# Side-chain substitutions in a minibinder against a barstar-domain protein

The target was a barstar (barnase inhibitor) domain-containing protein from Bacillota, possibly a single domain of the full protein.

Target sequence: MKISYYDNNEIEYNEFGVLNIDRVYCLDFNNFSNDDWSVLADIYRKLPNQIILDNMEQQMWFGTEGGSEFYLWSSVEPSGLQIVGHLREHDWKHWEKLFHEKIERFPFLDT

The starting design was a 91-residue minibinder: HLLTEGDFQRNVWILLVAKREIKLRPVDEAVEYFAEVIESFLRALEPDEEEARQMLELLEELRRSRSKAEILDVHERLKEVIRRVMRRKRV

Structure prediction before any mutation:
């Protein structure tokens, strides 16, 4: 299956060499099994630099928005999984590669 | 039984979809749709006596609702009850 996503911004460096990430992975949550939800939660834990929070609704890596220069978070949306953050290119490429390898199994919306 | 992180995300997604459906549907249809969502949570989450009472009160308020604003208020309050249940039943 093909991974489907779109970027809400052009991915470009700011003046400090940091990428501004705002991507939506078009996961077809309507067709997620309970196992798919469990696998997605496991994937979050296997990605680099996860931040453990008491808030079970929010998943974060590298740091916190407003609290650190680098951060990445995900949000479950009706349209899919939104990924937002600020990372150096190397950290983003590493996180992205691992994420893409692990999500190929999921149903995606046709695009 | 206890809830996993995956159960949390699924329930959050259900609540987000429900909010969208409430906004899109005529009031009467939104009430019926959301009533079924609340009833499904009552069955699936196995809330304690107080939590169940709160959810049943919200269901009664929902059935008396006559506007989108009233339905969305019930949705917001339900979301807080669901969050509390999930935190209590966390693995």
């Amino acid at each position: 299956m093909k991974i489907s996503y779109y970027d809400n911004n052009e991915i470009e460096y700011n003046e400090f060499g940091v990428l501004n990430i705002d991507r939506v992975y078009c996961l077809d949550f309507n067709n997620f099994s309970n196992d798919d939800w469990s696998v997605l939660a496991d994937i979050y834990r296997k990605l680099p630099n996860q931040i453990i929070l008491d808030n079970m609704e929010q998943q974060m890596w590298f740091g916190t928005e407003g609290g650190s220069e680098f951060y990445l978070w995900s949000s479950v949306e009706p349209s899919g999984l939104q990924i937002v953050g600020h990372l150096r290119e190397h950290d983003w490429k590493h996180w992205e590669k691992l994420f893409h390898e692990k999500i190929e199994r999921f149903p995606f919306l046709d695009t | 039984h206890l809830l996993t992180e995956g159960d949390f995300q699924r329930n959050v997604w259900i609540l987000l979809v429900a909010k969208r459906e409430i906004k899109l549907r005529p009031v009467d249809e939104a009430v019926e749709y959301f009533a079924e969502v609340i009833e499904s949570f009552l069955r699936a989450l196995e809330p304690d006596e107080e939590e169940a009472r709160q959810m049943l009160e919200l269901l009664e308020e929902l059935r008396r609702s006559r506007s989108k604003a009233e339905i969305l208020d019930v949705h917001e309050r339900l979301k807080e009850v669901i969050r509390r249940v999930m935190r209590r039943k966390r693995v």

The site comprised a helical face of the target (including W37, S38, L40, A41, Y44 and R45), strand residues such as V76 and E77, and loops bearing F29, N30, D54, M56, E57 and P78. The binder met it mainly through helix 1, with further contacts from helix 4 and the following loop. All structures and binding effects described here were predicted by computation, and none was measured in a laboratory. Each candidate was made from, and compared with, the best design so far, termed the incumbent.

1. R83Y replaced a helix 4 arginine that lay against target E57 and formed a salt bridge with it. Given this substitution, binding was expected to be greatly improved, and the candidate became the incumbent. Y83 hydrogen-bonded to E57 and also reached target M56, while binder K79 took over the salt bridge. A less polar side chain may have suited the neighborhood of the methionine.

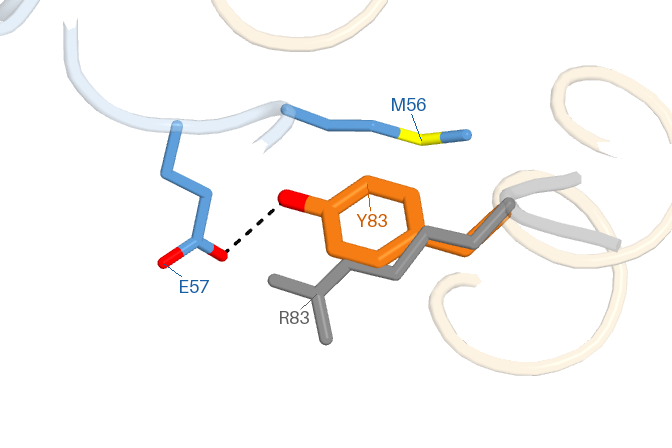
R83Y beside target M56 and E57, with the old side chain in gray, the new in orange and target residues in blue. Here and below, any dashes link polar atoms that lie close in one sampled model; some don't hold up in repeat predictions, and the text doesn't count them.

2. V17F enlarged a helix 1 valine that touched target P78. Judged against the incumbent, it conferred greatly diminished predicted binding. No reliable bound arrangement emerged; possibly the ring needed more room than the proline loop allowed.

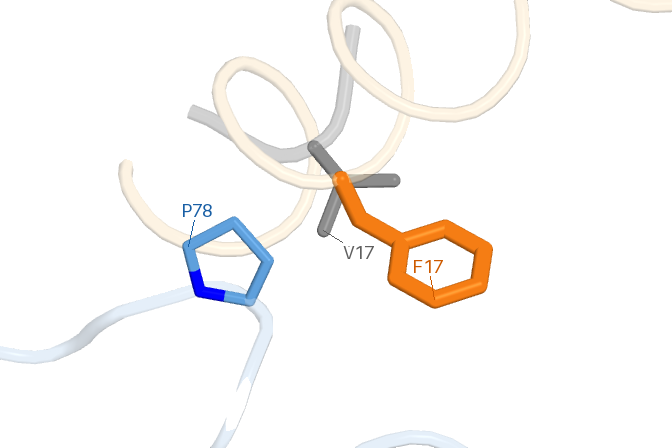
V17F near target P78.

3. R10Y+W13I altered helix 1, where R10 rested on target W37, and W13 contacted target F29, N30, W37 and V76 while hydrogen-bonding to the E77 backbone. What the pair produced was far weaker computed binding. The binder could not be placed with confidence. Loss of the broad indole ring was a plausible cause, although neither substitution was isolated.

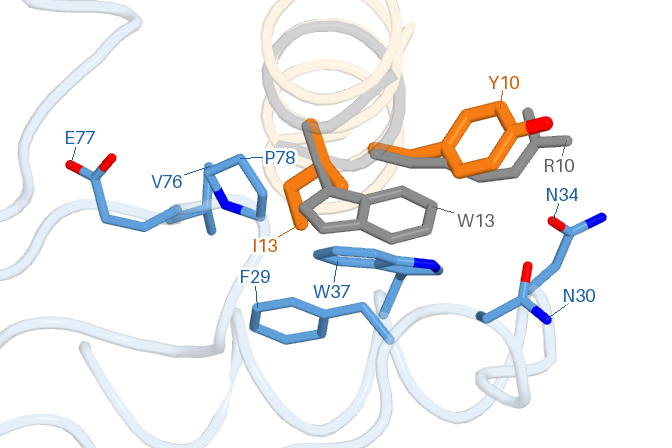
R10Y+W13I laid onto the incumbent's pose, near target F29, N30, W37 and V76.

4. F8I+W13L+M86L changed the same tryptophan and two residues touching target M56, F8 in helix 1 and M86 in helix 4. For this variant, the interface was predicted to bind far worse. Its geometry was uncertain, but removing two aromatic rings probably sacrificed much nonpolar packing.

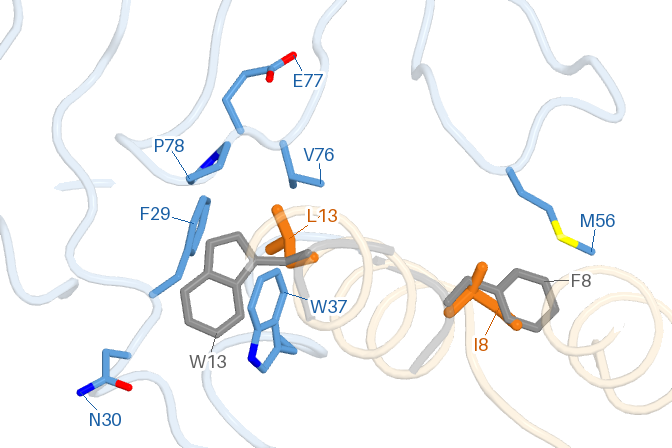
F8I and W13L laid onto the incumbent's pose, near target F29, W37, M56 and V76.

5. L16Y+R90L replaced a helix 1 leucine lying on target V76 and P78, and a loop arginine paired with target D54. The computed binding call was a large loss. Y16 added contact with target E77 and L90 met target M56, but the salt bridge disappeared, as did the hydrogen bond from binder Q9 to target Y44. Binder Y83 and M86 also left M56. Either the bulkier ring or the missing charge could have unsettled the fit.

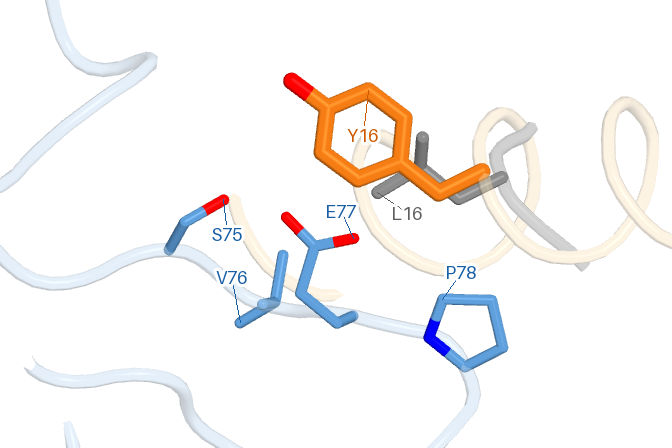
L16Y beside target S75, V76, E77 and P78.

6. E5R+Q9L+Y83L involved both contacting helices. E5 had formed a salt bridge with target R45, Q9 had touched target W37 and hydrogen-bonded to Y44, and Y83 had engaged target M56 and E57. Given these substitutions, improved binding was expected, and all three were carried forward. L9 nestled among target W37, L40, A41 and Y44, while R5 met target M56 and L83 stayed against E57. Leucine plausibly suited that hydrophobic pocket better than an amide, although this candidate alone could not apportion credit.

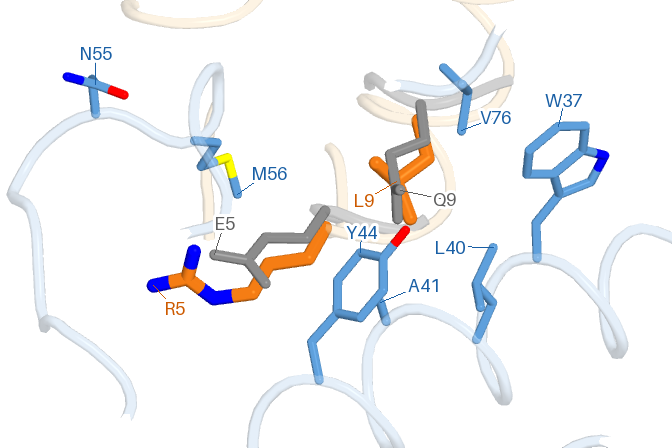
E5R and Q9L with target W37, L40, A41, Y44 and M56.

7. L83Y restored tyrosine where leucine touched target E57. Relative to the incumbent, it conferred essentially no change in predicted binding, so L83 stayed. The tyrosine also lay against E57, without its earlier hydrogen bond, suggesting that either side chain supplied adequate packing.

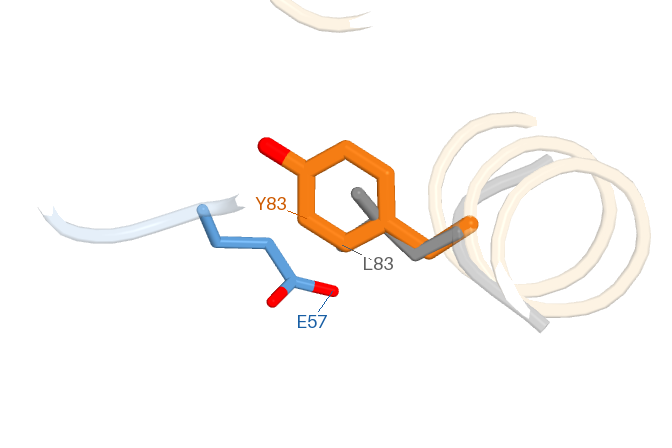
L83Y beside target E57.

8. G6L+L9F+R10V changed a helix 1 glycine that grazed target W37, S38 and A41, together with the pocket leucine and the arginine resting on W37. What resulted was far weaker modelled binding. No dependable complex was obtained. Crowding against the target helix was one possible explanation.

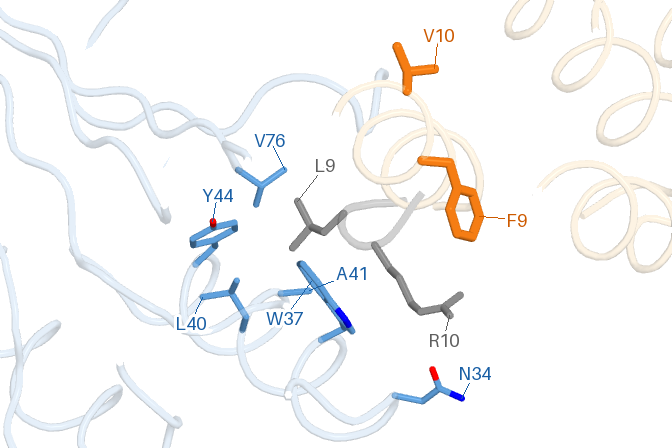
L9F and R10V laid onto the incumbent's pose, near target N34, W37, L40 and Y44.

9. L9Q returned glutamine to the position contacting target W37, L40, A41 and Y44. This variant was predicted to bind far worse, and its placement was uncertain. As a single reversion, it supported the inference that burying a nonpolar side chain here had contributed to the gain in candidate 6.

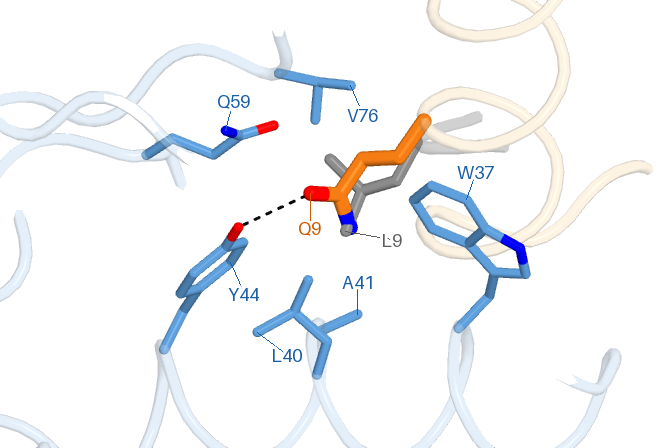
L9Q among target W37, L40, A41 and Y44.

10. R5E+W13Y replaced the arginine on target M56 and the tryptophan spanning target F29, N30, W37 and V76. The predicted call was a large loss of binding. E5 regained its salt bridge to target R45. Y13 kept much of the packing and hydrogen-bonded to N30, but lacked the bond to the target E77 backbone; binder R87 also lost its pairing with target E57. Tyrosine was probably an incomplete substitute for the larger indole, though the two effects were not separated.

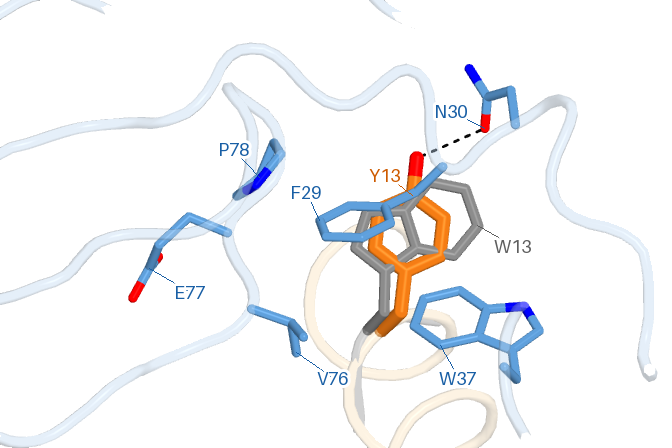
W13Y with target F29, N30, W37, V76 and E77.

11. L9F+R10A+R20V altered the pocket leucine and two helix 1 arginines, R10 on target W37 and R20 on target P78. With these substitutions, binding was expected to be greatly diminished. No trustworthy pose was available to distinguish crowding in the pocket from loss of the long arginine side chains.

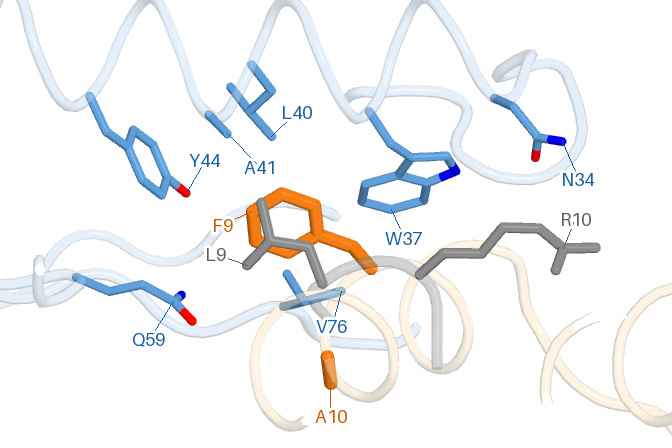
L9F and R10A near target N34, W37, L40 and Y44.

12. R87N exchanged a helix 4 arginine that formed a salt bridge with target E57. Judged against the incumbent, it left computed binding about the same and was not adopted. N87 only brushed target M56, implying that the salt bridge contributed little, as is common for charge pairs exposed to water.

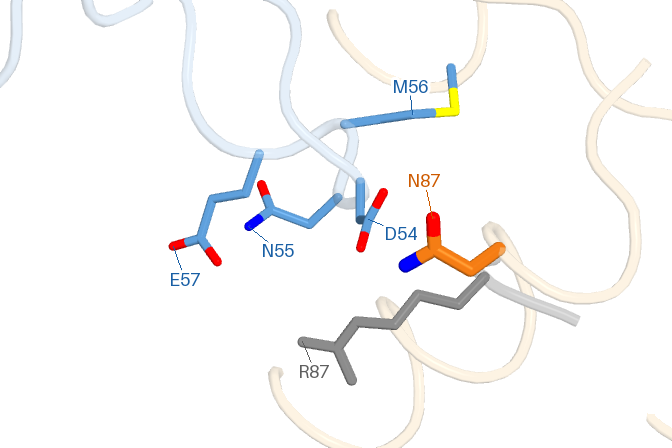
R87N near target D54, M56 and E57.

13. G6P placed proline where glycine had scarcely met target W37, S38 and A41. What it produced was far weaker predicted binding. P6 pressed against all three, while binder R5 and F8 lost contact with target M56. The added bulk may have displaced helix 1, and proline can also distort a helical backbone.

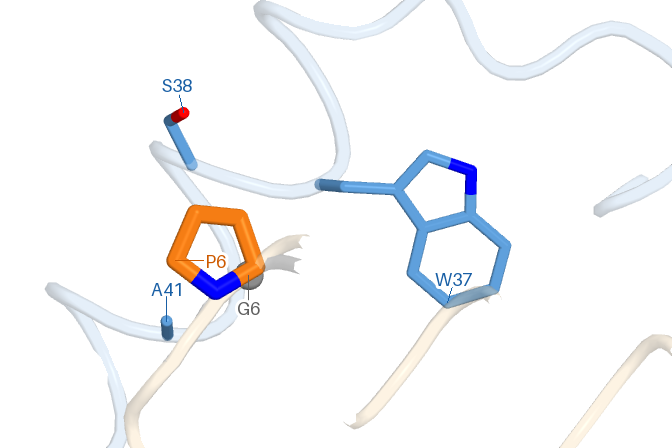
G6P facing target W37, S38 and A41.

14. G6L put leucine at the same close approach to the target helix. For this variant, the modelled interface bound far worse, with no well-defined arrangement. Because leucine favors helices, lack of space explained both substitutions at this position better than backbone distortion alone.

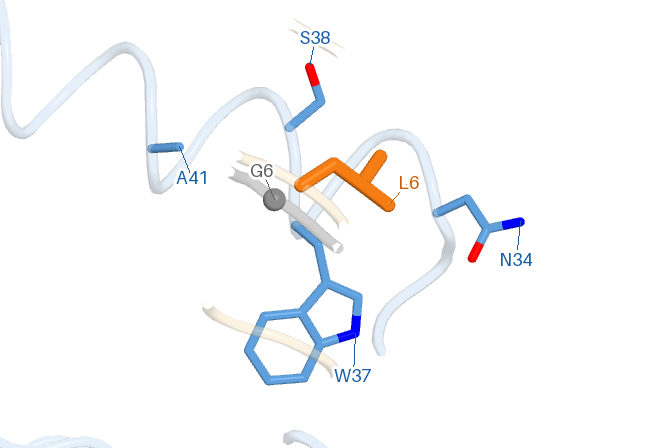
G6L facing target N34, W37, S38 and A41.

15. G6Y+R20W introduced aromatic rings at that glycine and at the arginine touching target P78. The binding call was a large predicted loss. Contacts could not be assigned reliably. The result agreed with a size limit at position 6 and left the effect of R20W unknown.

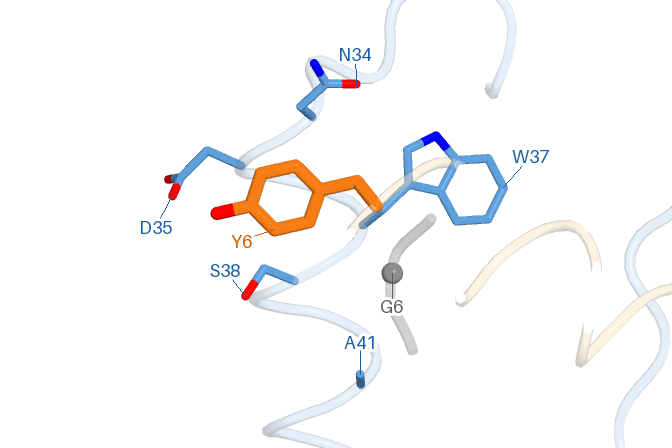
G6Y near target N34, D35, W37, S38 and A41.

16. G6W+W13I+L16H changed the glycine, the tryptophan bonded to the target E77 backbone, and the leucine against target E77 and P78. Given this combination, much poorer binding was expected. The binder found no convincing position, perhaps because bulk was added where space was scarce and removed where packing was extensive.

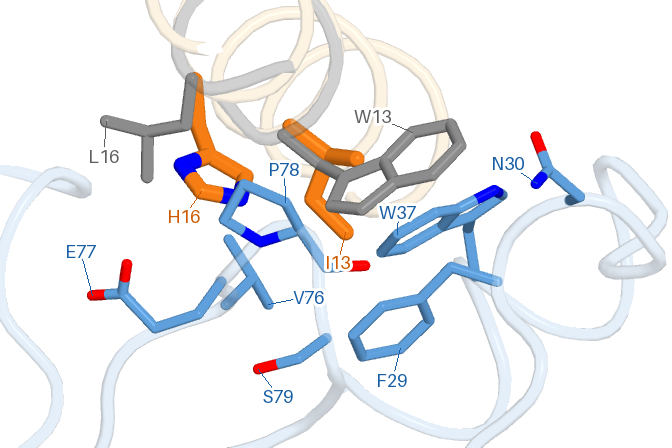
W13I and L16H laid onto the incumbent's pose, near target F29, W37, E77 and P78.

17. W13L+V17F replaced the tryptophan beside target F29 and W37 and the valine on target P78. Compared with the incumbent, it conferred greatly diminished computed binding. The binder shifted: F17 now met F29 and W37, L13 occupied the pocket previously held by L9, and L9 moved to target E57. The hydrophobic patches apparently recruited substitute side chains at the expense of the overall fit.

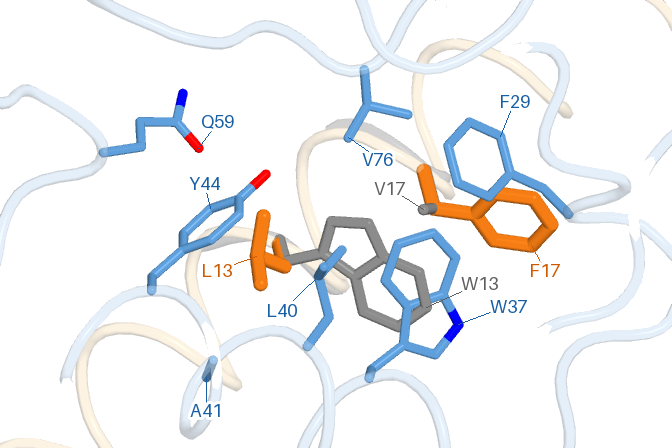
W13L+V17F with the incumbent laid onto the new pose, near target F29, W37, L40 and Y44.

18. L9F alone enlarged the leucine among target W37, L40, A41 and Y44. What followed was weaker predicted binding. F9 reached target Q59 and V76 but lost L40, and binder W13 lost its hydrogen bond to the target E77 backbone. The pocket therefore seemed to select for shape as well as hydrophobicity.

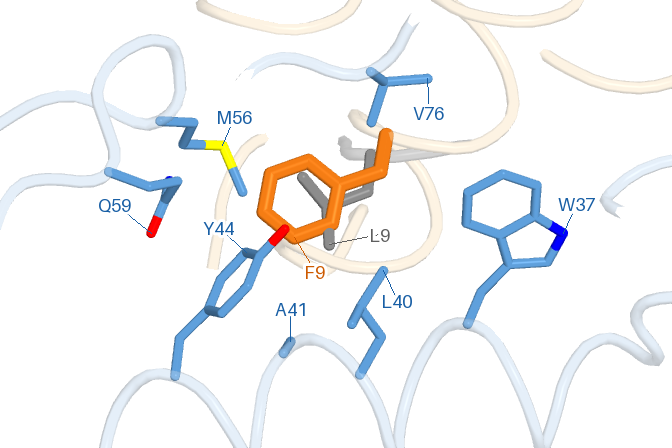
L9F among target W37, L40, A41, Y44, Q59 and V76.

19. R5E+L16N replaced the arginine on target M56 and the leucine against target E77 and P78. This variant was predicted to bind better and became the incumbent. E5 paired with target R45, N16 hydrogen-bonded to the target V76 backbone, and binder K79 replaced R87 as the salt-bridge partner of target E57. A short amide may have suited the strand's available backbone group, but the gain could not be assigned to either substitution alone.

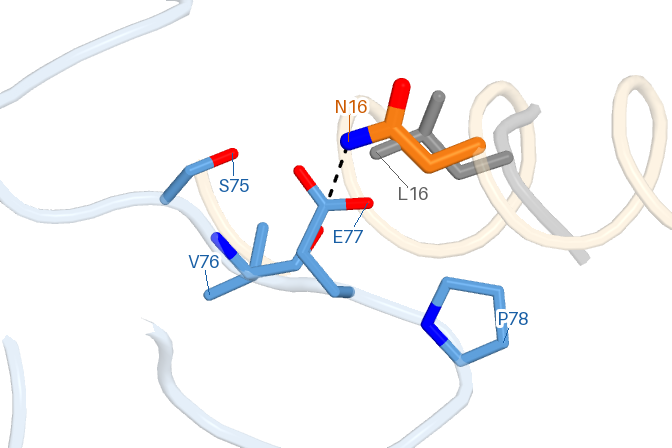
L16N beside target S75, V76, E77 and P78.

Candidate 19 was the best design overall. It differed from the start by Q9L+L16N+R83L, and its predicted binding was far better, with a confidently modelled interface.

Final sequence: HLLTEGDFLRNVWILNVAKREIKLRPVDEAVEYFAEVIESFLRALEPDEEEARQMLELLEELRRSRSKAEILDVHERLKEVILRVMRRKRV

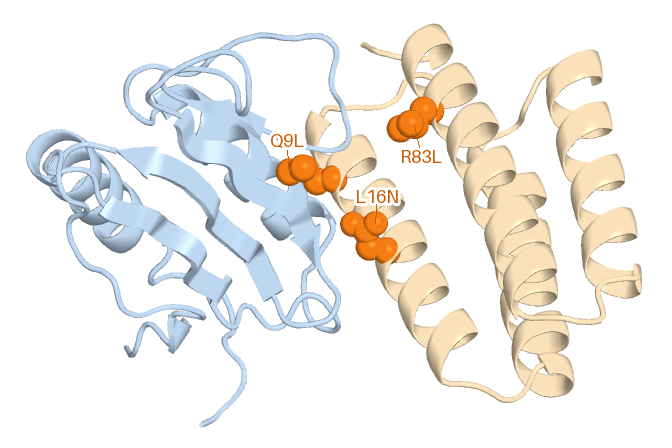
The final complex, with the target in pale blue, the binder in pale orange and side chains differing from the start as orange spheres.

The predictions favored an interface carried by binder helix 1, with glycine at position 6 against the target helix, leucine at 9 in the pocket of target W37, L40, A41 and Y44, and tryptophan at 13 combining broad packing with a backbone hydrogen bond. Glutamate at 5 and asparagine at 16 were favored together, facing target R45 and the V76 backbone. Binder F8, R10, V12, V17 and R20 supplied the surrounding packing. Helix 4, beside target M56 and E57, appeared more tolerant, accepting leucine or tyrosine at 83 and the loss of a salt bridge at 87. The predictions disfavored added bulk at 6, glutamine or phenylalanine at 9, phenylalanine at 17, the L16Y+R90L pair, and every combination that replaced W13.